# Fitting a minibinder to a Desulfurella 4VR domain

The surface we are looking at is mostly helical, with aromatic and aliphatic side chains bordered by loops and a few charges. It belongs to a 4-vinyl reductase (4VR) domain-containing protein from Desulfurella, and a 64-residue, three-helix minibinder covers it. Every structure and every change in binding here is computed, and none is measured.

Our target: MQKEDIRIKTAQYVEQEGFILPKNVFRDFFSQLIKLAGFGLGGMFILSGKKAGKKAASHIKELIGENLSIDDARECIIAYFEESKQCIVKEFTLKESVASLKLEHSVFAEGIESKKPTCLPLGGTIAGMLEEFLGGSWEPKKTQCITQGFNECVFEVKHK

Our starting binder: MSESERLFRYFYRLAREFMEENPEEAEEVKKEMVEEVSGEGLSDEEIDEILLAVIAFQLMMQQL

Here is the predicted structure of the unmutated complex.
């Protein structure tokens, strides 16, 4: 499949189904949620991202087709994040059983005060999209986060 | 009222509607959340407040 078709179809999904939120409003809501139970909600953040990722990938597949190659899935995930403006994808290696990503400007971390990594929703979203595009069960692990002083958020997402 | 307050009220309203329309799914989310926070000594009221915020967040993410 051509990369231009993937980008166009992904942009169609974001434009048709996306909701425009000011980043400060989103940041305030997420910060409030972290304050309520940030000590124990890592799994809920991953689950929330996974639900969103599966939904997005399912609808994108309706636009581009059901039989995505590994490279097609990678391109969809890049286009989705950048068109929805959730982050900038700096590095993304995707193999049959493992994905490695470096992301900048995460809306789940930039401007968020926390001692702990906060980008777990993005890890969940990647896993959910991979499950929908490629099948199987995928689990995000080993995150670095800009809230911890790093320049970027780092994920490893493994097929189980 | 501020834009933040308006949008918070909107997503909390969607979360309440979701829970009414999808009680089995809401209960699944609650079960997973309670299991994750079981050691924190939260009251039932605190659990319900957090659950509502979690579901609102999930719906917000699905709109991105």
């Amino acid at each position: 499949m051509q990369k231009e078709d993937i980008r166009i179809k992904t942009a169609q999904y974001v434009e048709q189904e996306g909701f425009i939120l000011p980043k400060n409003v989103f940041r305030d809501f997420f910060s409030q949620l972290i304050k309520l139970a940030g000590f124990g909600l890592g799994g809920m953040f991953i689950l929330s991202g996974k639900k969103a990722g599966k939904k997005a990938a399912s609808h994108i597949k309706e636009l581009i087709g059901e039989n995505l190659s590994i490279d097609d899935a990678r391109e969809c995930i890049i286009a989705y994040f950048e068109e929805s403006k959730q982050c900038i994808v700096k590095e993304f290696t995707l193999k049959e059983s493992v994905a490695s990503l470096k992301l900048e400007h995460s809306v789940f971390a930039e401007g968020i005060e926390s001692k702990k990594p906060t980008c777990l929703p993005l890890g969940g979203t990647i896993a959910g999209m991979l499950e929908e595009f490629l099948g199987g069960s995928w689990e995000p692990k080993k995150t670095q986060c800009i809230t911890q002083g790093f320049n970027e958020c780092v994920f490893e997402v493994k097929h189980k | 009222m501020s834009e933040s307050e308006r949008l918070f009220r909107y997503f909390y309203r969607l979360a309440r509607e979701f829970m009414e329309e999808n009680p089995e799914e809401a209960e699944e989310v609650k079960k997973e959340m309670v299991e994750e926070v079981s050691g924190e000594g939260l009251s039932d009221e605190e659990i319900d407040e957090i659950l509502l915020a979690v579901i609102a967040f999930q719906l917000m993410m699905q709109q991105l």

A script chooses the edits, always on the binder. Each candidate is built on the best design so far, the incumbent, and compared with it. Edits come in pairs, so we can seldom separate their effects.

## 1. Q58→M + Q63→G

We begin in the binder's third helix. Q58 hydrogen-bonds to target S48 and lies against K51, while Q63 touches target F19 and bonds to it backbone to backbone.

Placed in the starting design, the pair favorably shifts predicted binding, and we have a new incumbent. M58 gives up its hydrogen bond but adds target L47, plausibly a good partner for a nonpolar chain. G63 keeps the backbone bond, which needs no side chain.

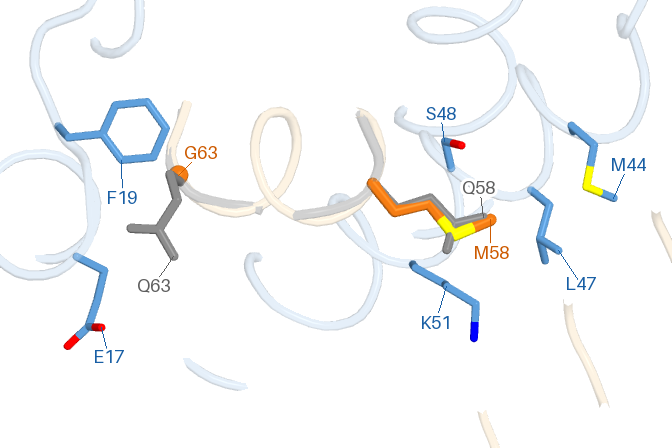
Q58→M + Q63→G near target F19, L47, S48 and K51, with old side chains gray, new ones orange and target residues blue. Dashes in these pictures mark polar contacts in a single prediction; some don't hold up in repeat predictions, and the text doesn't count them.

## 2. F11→Y + V37→L

F11, in the first helix, rests on target F19. V37, in the second, touches target F39.

The pair is predicted to be unfavorable for binding, so the incumbent stays. Y11 adds target L21, and L37 trades F39 for G40 and L41. These contacts do not explain the loss.

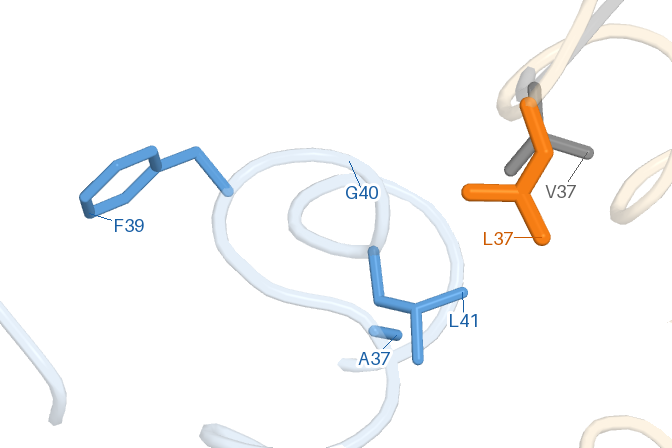
V37→L beside target A37, F39, G40 and L41.

## 3. A53→T + F57→W

Both sites are in the third helix. A53 only grazes target F29, L33 and L36. F57 sits in a largely hydrophobic pocket formed by target F26, F29, F30, L33, S48, F108 and P121.

The computed binding call is a large loss. W57 stays in the pocket and hydrogen-bonds to S48. T53 meets L36, but binder E49 and I50 lose it. Perhaps the added bulk displaces the helix.

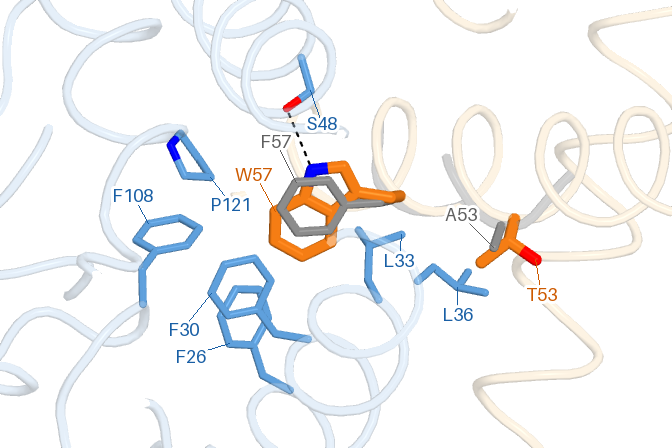
A53→T + F57→W among target F26, F30, L33, L36, F108 and P121.

## 4. V37→Y + M60→L

V37 touches target F39, and M60, in the third helix, spans target L21, F26 and F29.

In the incumbent, these edits unfavorably shift predicted binding. Y37 reaches target G40 and L41 and bonds to the backbone of A37. L60 loses L21, suggesting that methionine's flexible reach matters.

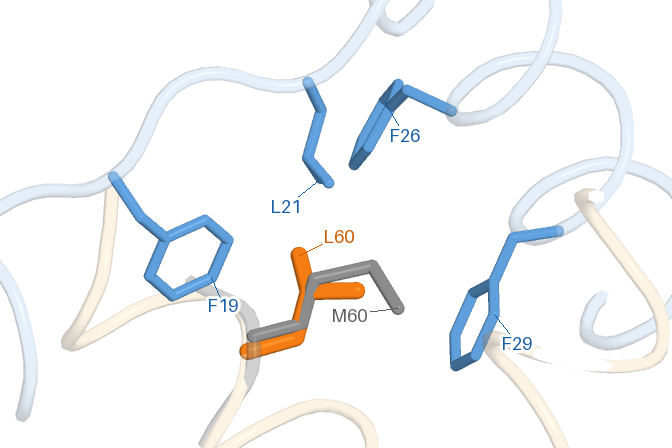
M60→L beside target F19, L21, F26 and F29.

## 5. S4→H + L42→K

S4, early in the first helix, touches target V25. L42, in a loop, lies on target F39.

The pair is predicted to be about neutral for binding, and we keep the incumbent. H4 gains a hydrogen bond to target D28, but K42 leaves F39, and binder E36 loses its bond to target G42. The gains and losses may cancel.

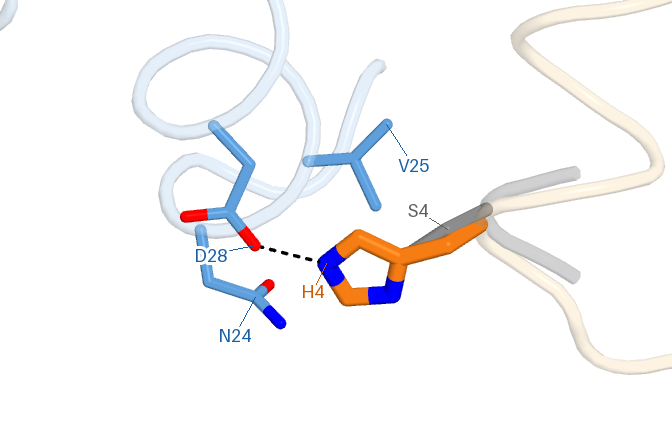
S4→H beside target N24, V25 and D28.

## 6. L59→F + L64→P

At the binder's C-terminal end, L59 brushes target F19, and L64 rests against target F26 and Q86.

The modelled binding call is a large loss. F59 finds no stable partner, and P64 moves onto F19. Proline restricts the backbone and lacks an amide hydrogen, so it may distort the end of the helix.

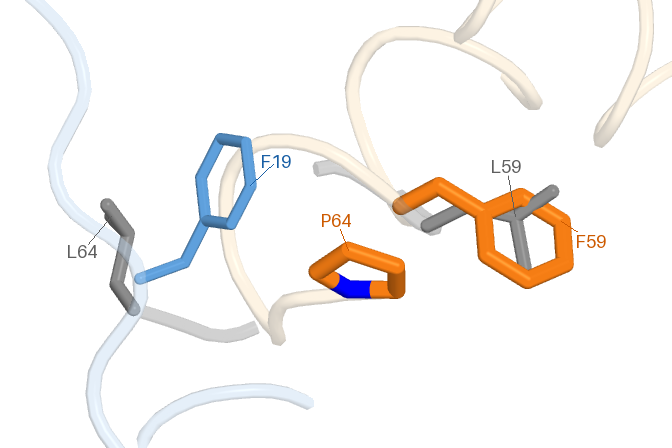
L59→F + L64→P near target F19, with the old binder laid onto the new pose.

## 7. F8→Y + E40→D

F8, in the first helix, covers target V25, D28 and F29. E40, in the loop, leans on target F39.

Together they shift predicted binding unfavorably. Y8 keeps its partners and adds a hydrogen bond to the backbone of F29. D40 loses steady contact, probably because it is too short.

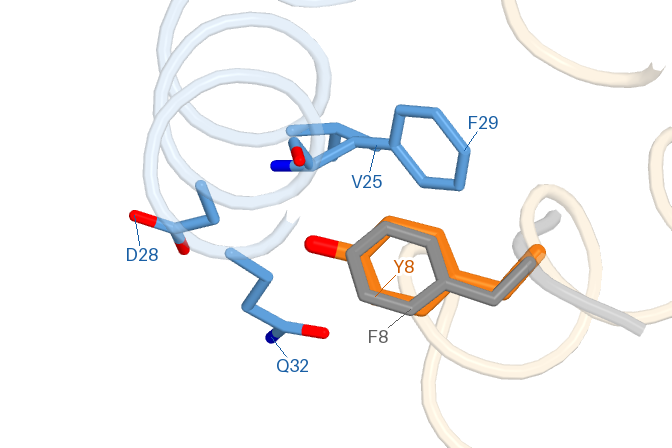
F8→Y beside target V25, D28, F29 and Q32.

## 8. E32→F + E40→P

E32, in the second helix, just skims target M44 and L47, while E40 touches target F39.

This candidate is unfavorable for computed binding. F32 settles on target G43, M44 and L47, but binder V54 loses M44 and M58 loses L47. The ring may simply displace existing packing. P40, meanwhile, lets go of F39.

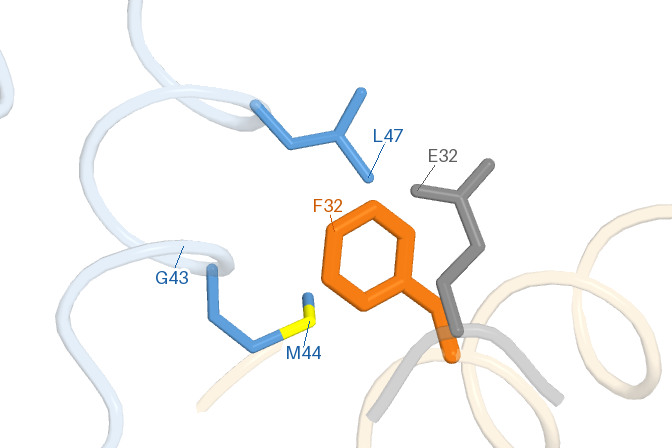
E32→F against target G43, M44 and L47.

## 9. F11→L + M60→D

F11 lies on target F19, and M60 on target L21, F26 and F29.

The predicted binding call is a large loss. L11 switches to F29, and D60 hardly reaches the target. A short, charged side chain is likely a poor match for this oily patch.

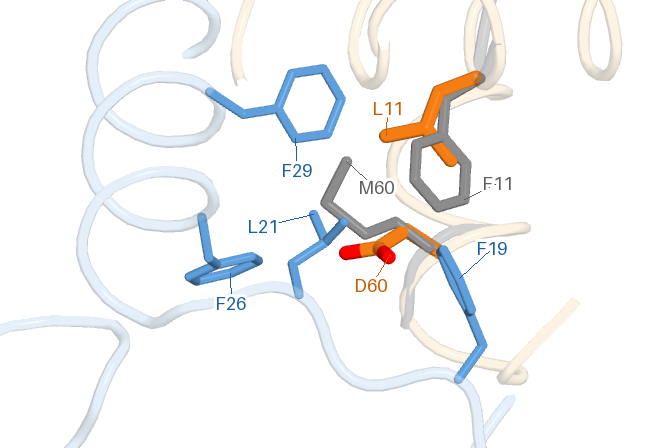
F11→L + M60→D near target F19, L21, F26 and F29.

## 10. E40→K + F57→Y

E40 contacts target F39, and F57 fills the hydrophobic pocket.

The pair shifts predicted binding very unfavorably. K40 leaves F39 and only grazes target G40. Y57 keeps all of phenylalanine's partners, but burying its hydroxyl without a hydrogen bond could be costly.

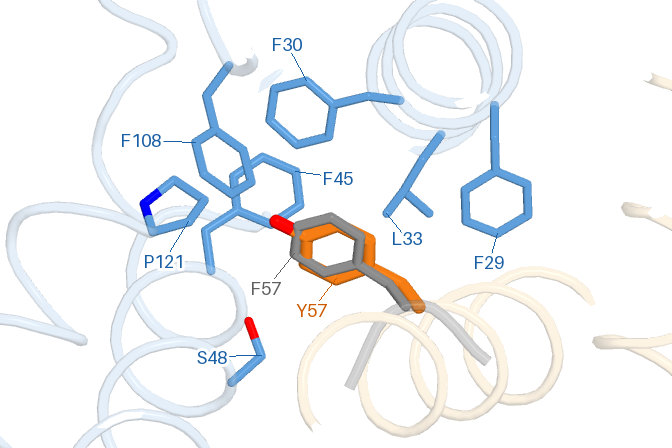
F57→Y among target F29, F30, L33, F45, S48, F108 and P121.

## 11. F11→I + Y12→I

These neighbors in the first helix rest on rings: F11 on target F19, and Y12 on target F29.

The edits are predicted to be unfavorable for binding. Neither isoleucine holds a steady contact, and binder F8 loses target V25 and D28. Shorter, branched side chains apparently cannot span the gap.

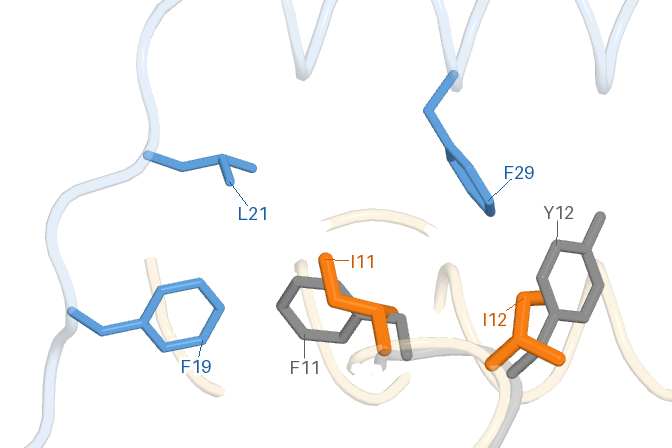
F11→I + Y12→I near target F19, L21 and F29.

## 12. F57→W + Q62→E

F57 occupies the pocket, and Q62, further along its helix, lies against target A52 and K55.

The computed binding call is a loss. W57 again bonds to target S48, and E62 forms a salt bridge with K55. But binder V54 loses target M44, and M58 loses K51. The setback is smaller than in candidate 3, so tryptophan's companion edit seems to matter.

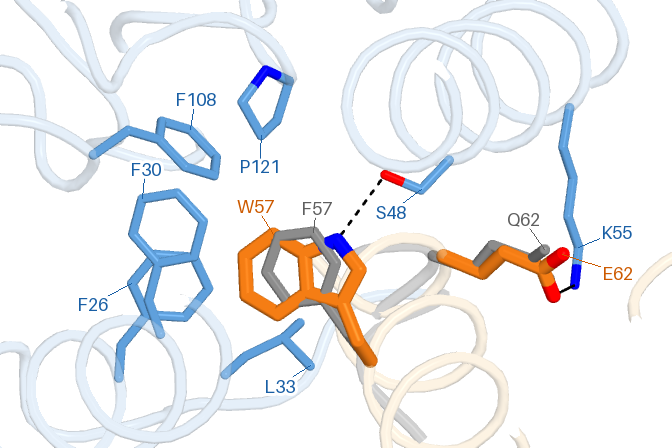
F57→W + Q62→E among target F26, F30, L33, S48, K55 and F108.

## 13. M58→T + M60→W

M58 covers target L47, S48 and K51, and M60 covers target L21, F26 and F29.

In the incumbent, the pair shifts modelled binding very unfavorably. The pose is too uncertain for us to read contacts. Threonine may be too short, or tryptophan too bulky, but that is conjecture.

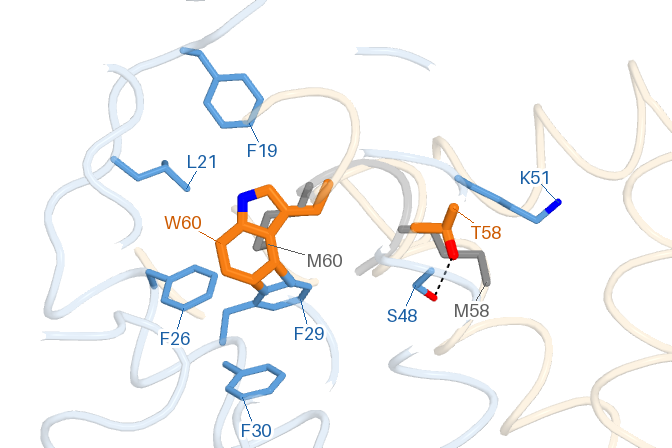
M58→T + M60→W near target L21, F26, F29, S48 and K51.

## 14. Y12→F + F57→M

Y12 touches target F29, which also lines the pocket around F57.

The pair is strongly unfavorable for predicted binding. F12 has no lasting contact. M57 picks up target F45 but loses F26, F29 and S48, so a thin chain probably fills this space less well than a ring.

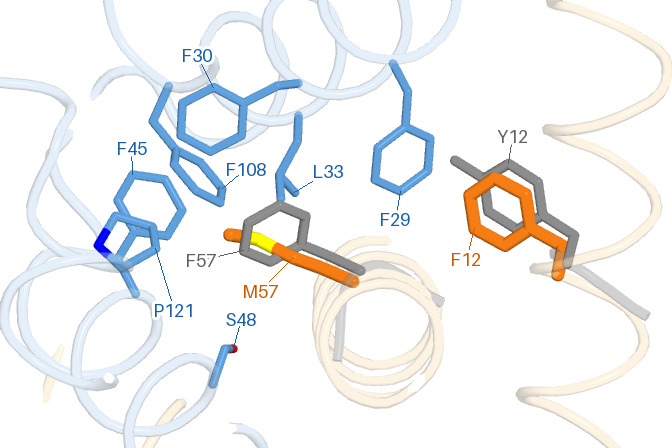
F57→M among target F29, F30, L33, F45, S48, F108 and P121.

## 15. L7→Y + F8→R

In the first helix, L7 touches target L21 and V25, and F8 covers target V25, D28 and F29.

The predicted binding call is a gain, and this becomes the incumbent. Y7 adds target P22, while R8 keeps only F29. Binder E3 now meets V25, and S4 moves over to hydrogen-bond with D28. Tyrosine against proline and a reseated helix could both contribute.

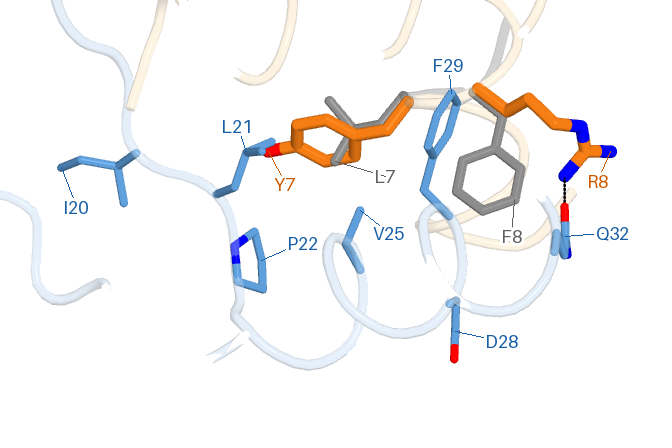
L7→Y + F8→R beside target L21, P22, V25, D28 and F29.

## 16. V37→L + F57→L

V37 now barely reaches target G40 and L41, while F57 still fills the pocket.

These edits shift predicted binding unfavorably, and the incumbent stands. L37 packs against G40 and L41. L57 gains target F45 but loses F108 and P121, suggesting it cannot span the pocket. V37→L also appeared in a losing pair in candidate 2, so it may share the blame.

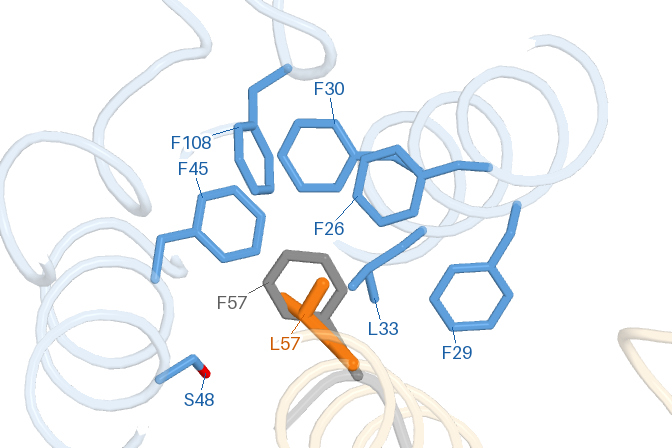
F57→L among target F26, F29, F30, L33, F45, S48 and F108.

## What the predictions favor

Candidate 15 is our best design, carrying L7→Y + F8→R + Q58→M + Q63→G. Its predicted binding is far better than the start's, and its interface is modelled with confidence.

Its sequence: MSESERYRRYFYRLAREFMEENPEEAEEVKKEMVEEVSGEGLSDEEIDEILLAVIAFMLMMQGL

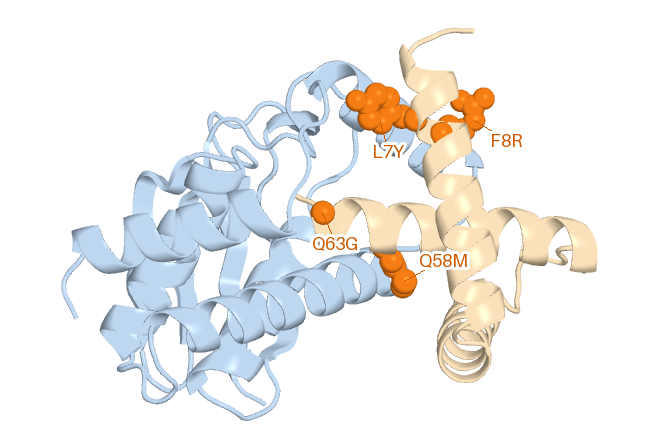
The final complex, with the target pale blue, the binder pale orange and side chains that differ from the start as orange spheres.

Remember that this advice rests on paired edits. The binder's third helix carries the core. There the predictions favor phenylalanine at 57 in the hydrophobic pocket, and flexible, nonpolar methionines at 58, beside target L47, and at 60, across target L21, F26 and F29. Untested M61 also packs on target F108 and P121. At 63, glycine suffices for the backbone bond to target F19.

On the first helix, they favor Y7 against target P22, together with R8, and keeping the rings of F11 and Y12 on target F19 and F29. At the rim, binder E40 holds target F39, which none of its replacements does. Binder E36 bonds to the backbone of target G42, G43 and M44, and binder E25 pairs with target K51, though neither is tested.

They argue against changing the size or polarity of position 57, putting charge or bulk at 60, ending on proline, and crowding existing packing. And a new hydrogen bond or salt bridge is no guarantee, since several appear in candidates predicted to bind less well.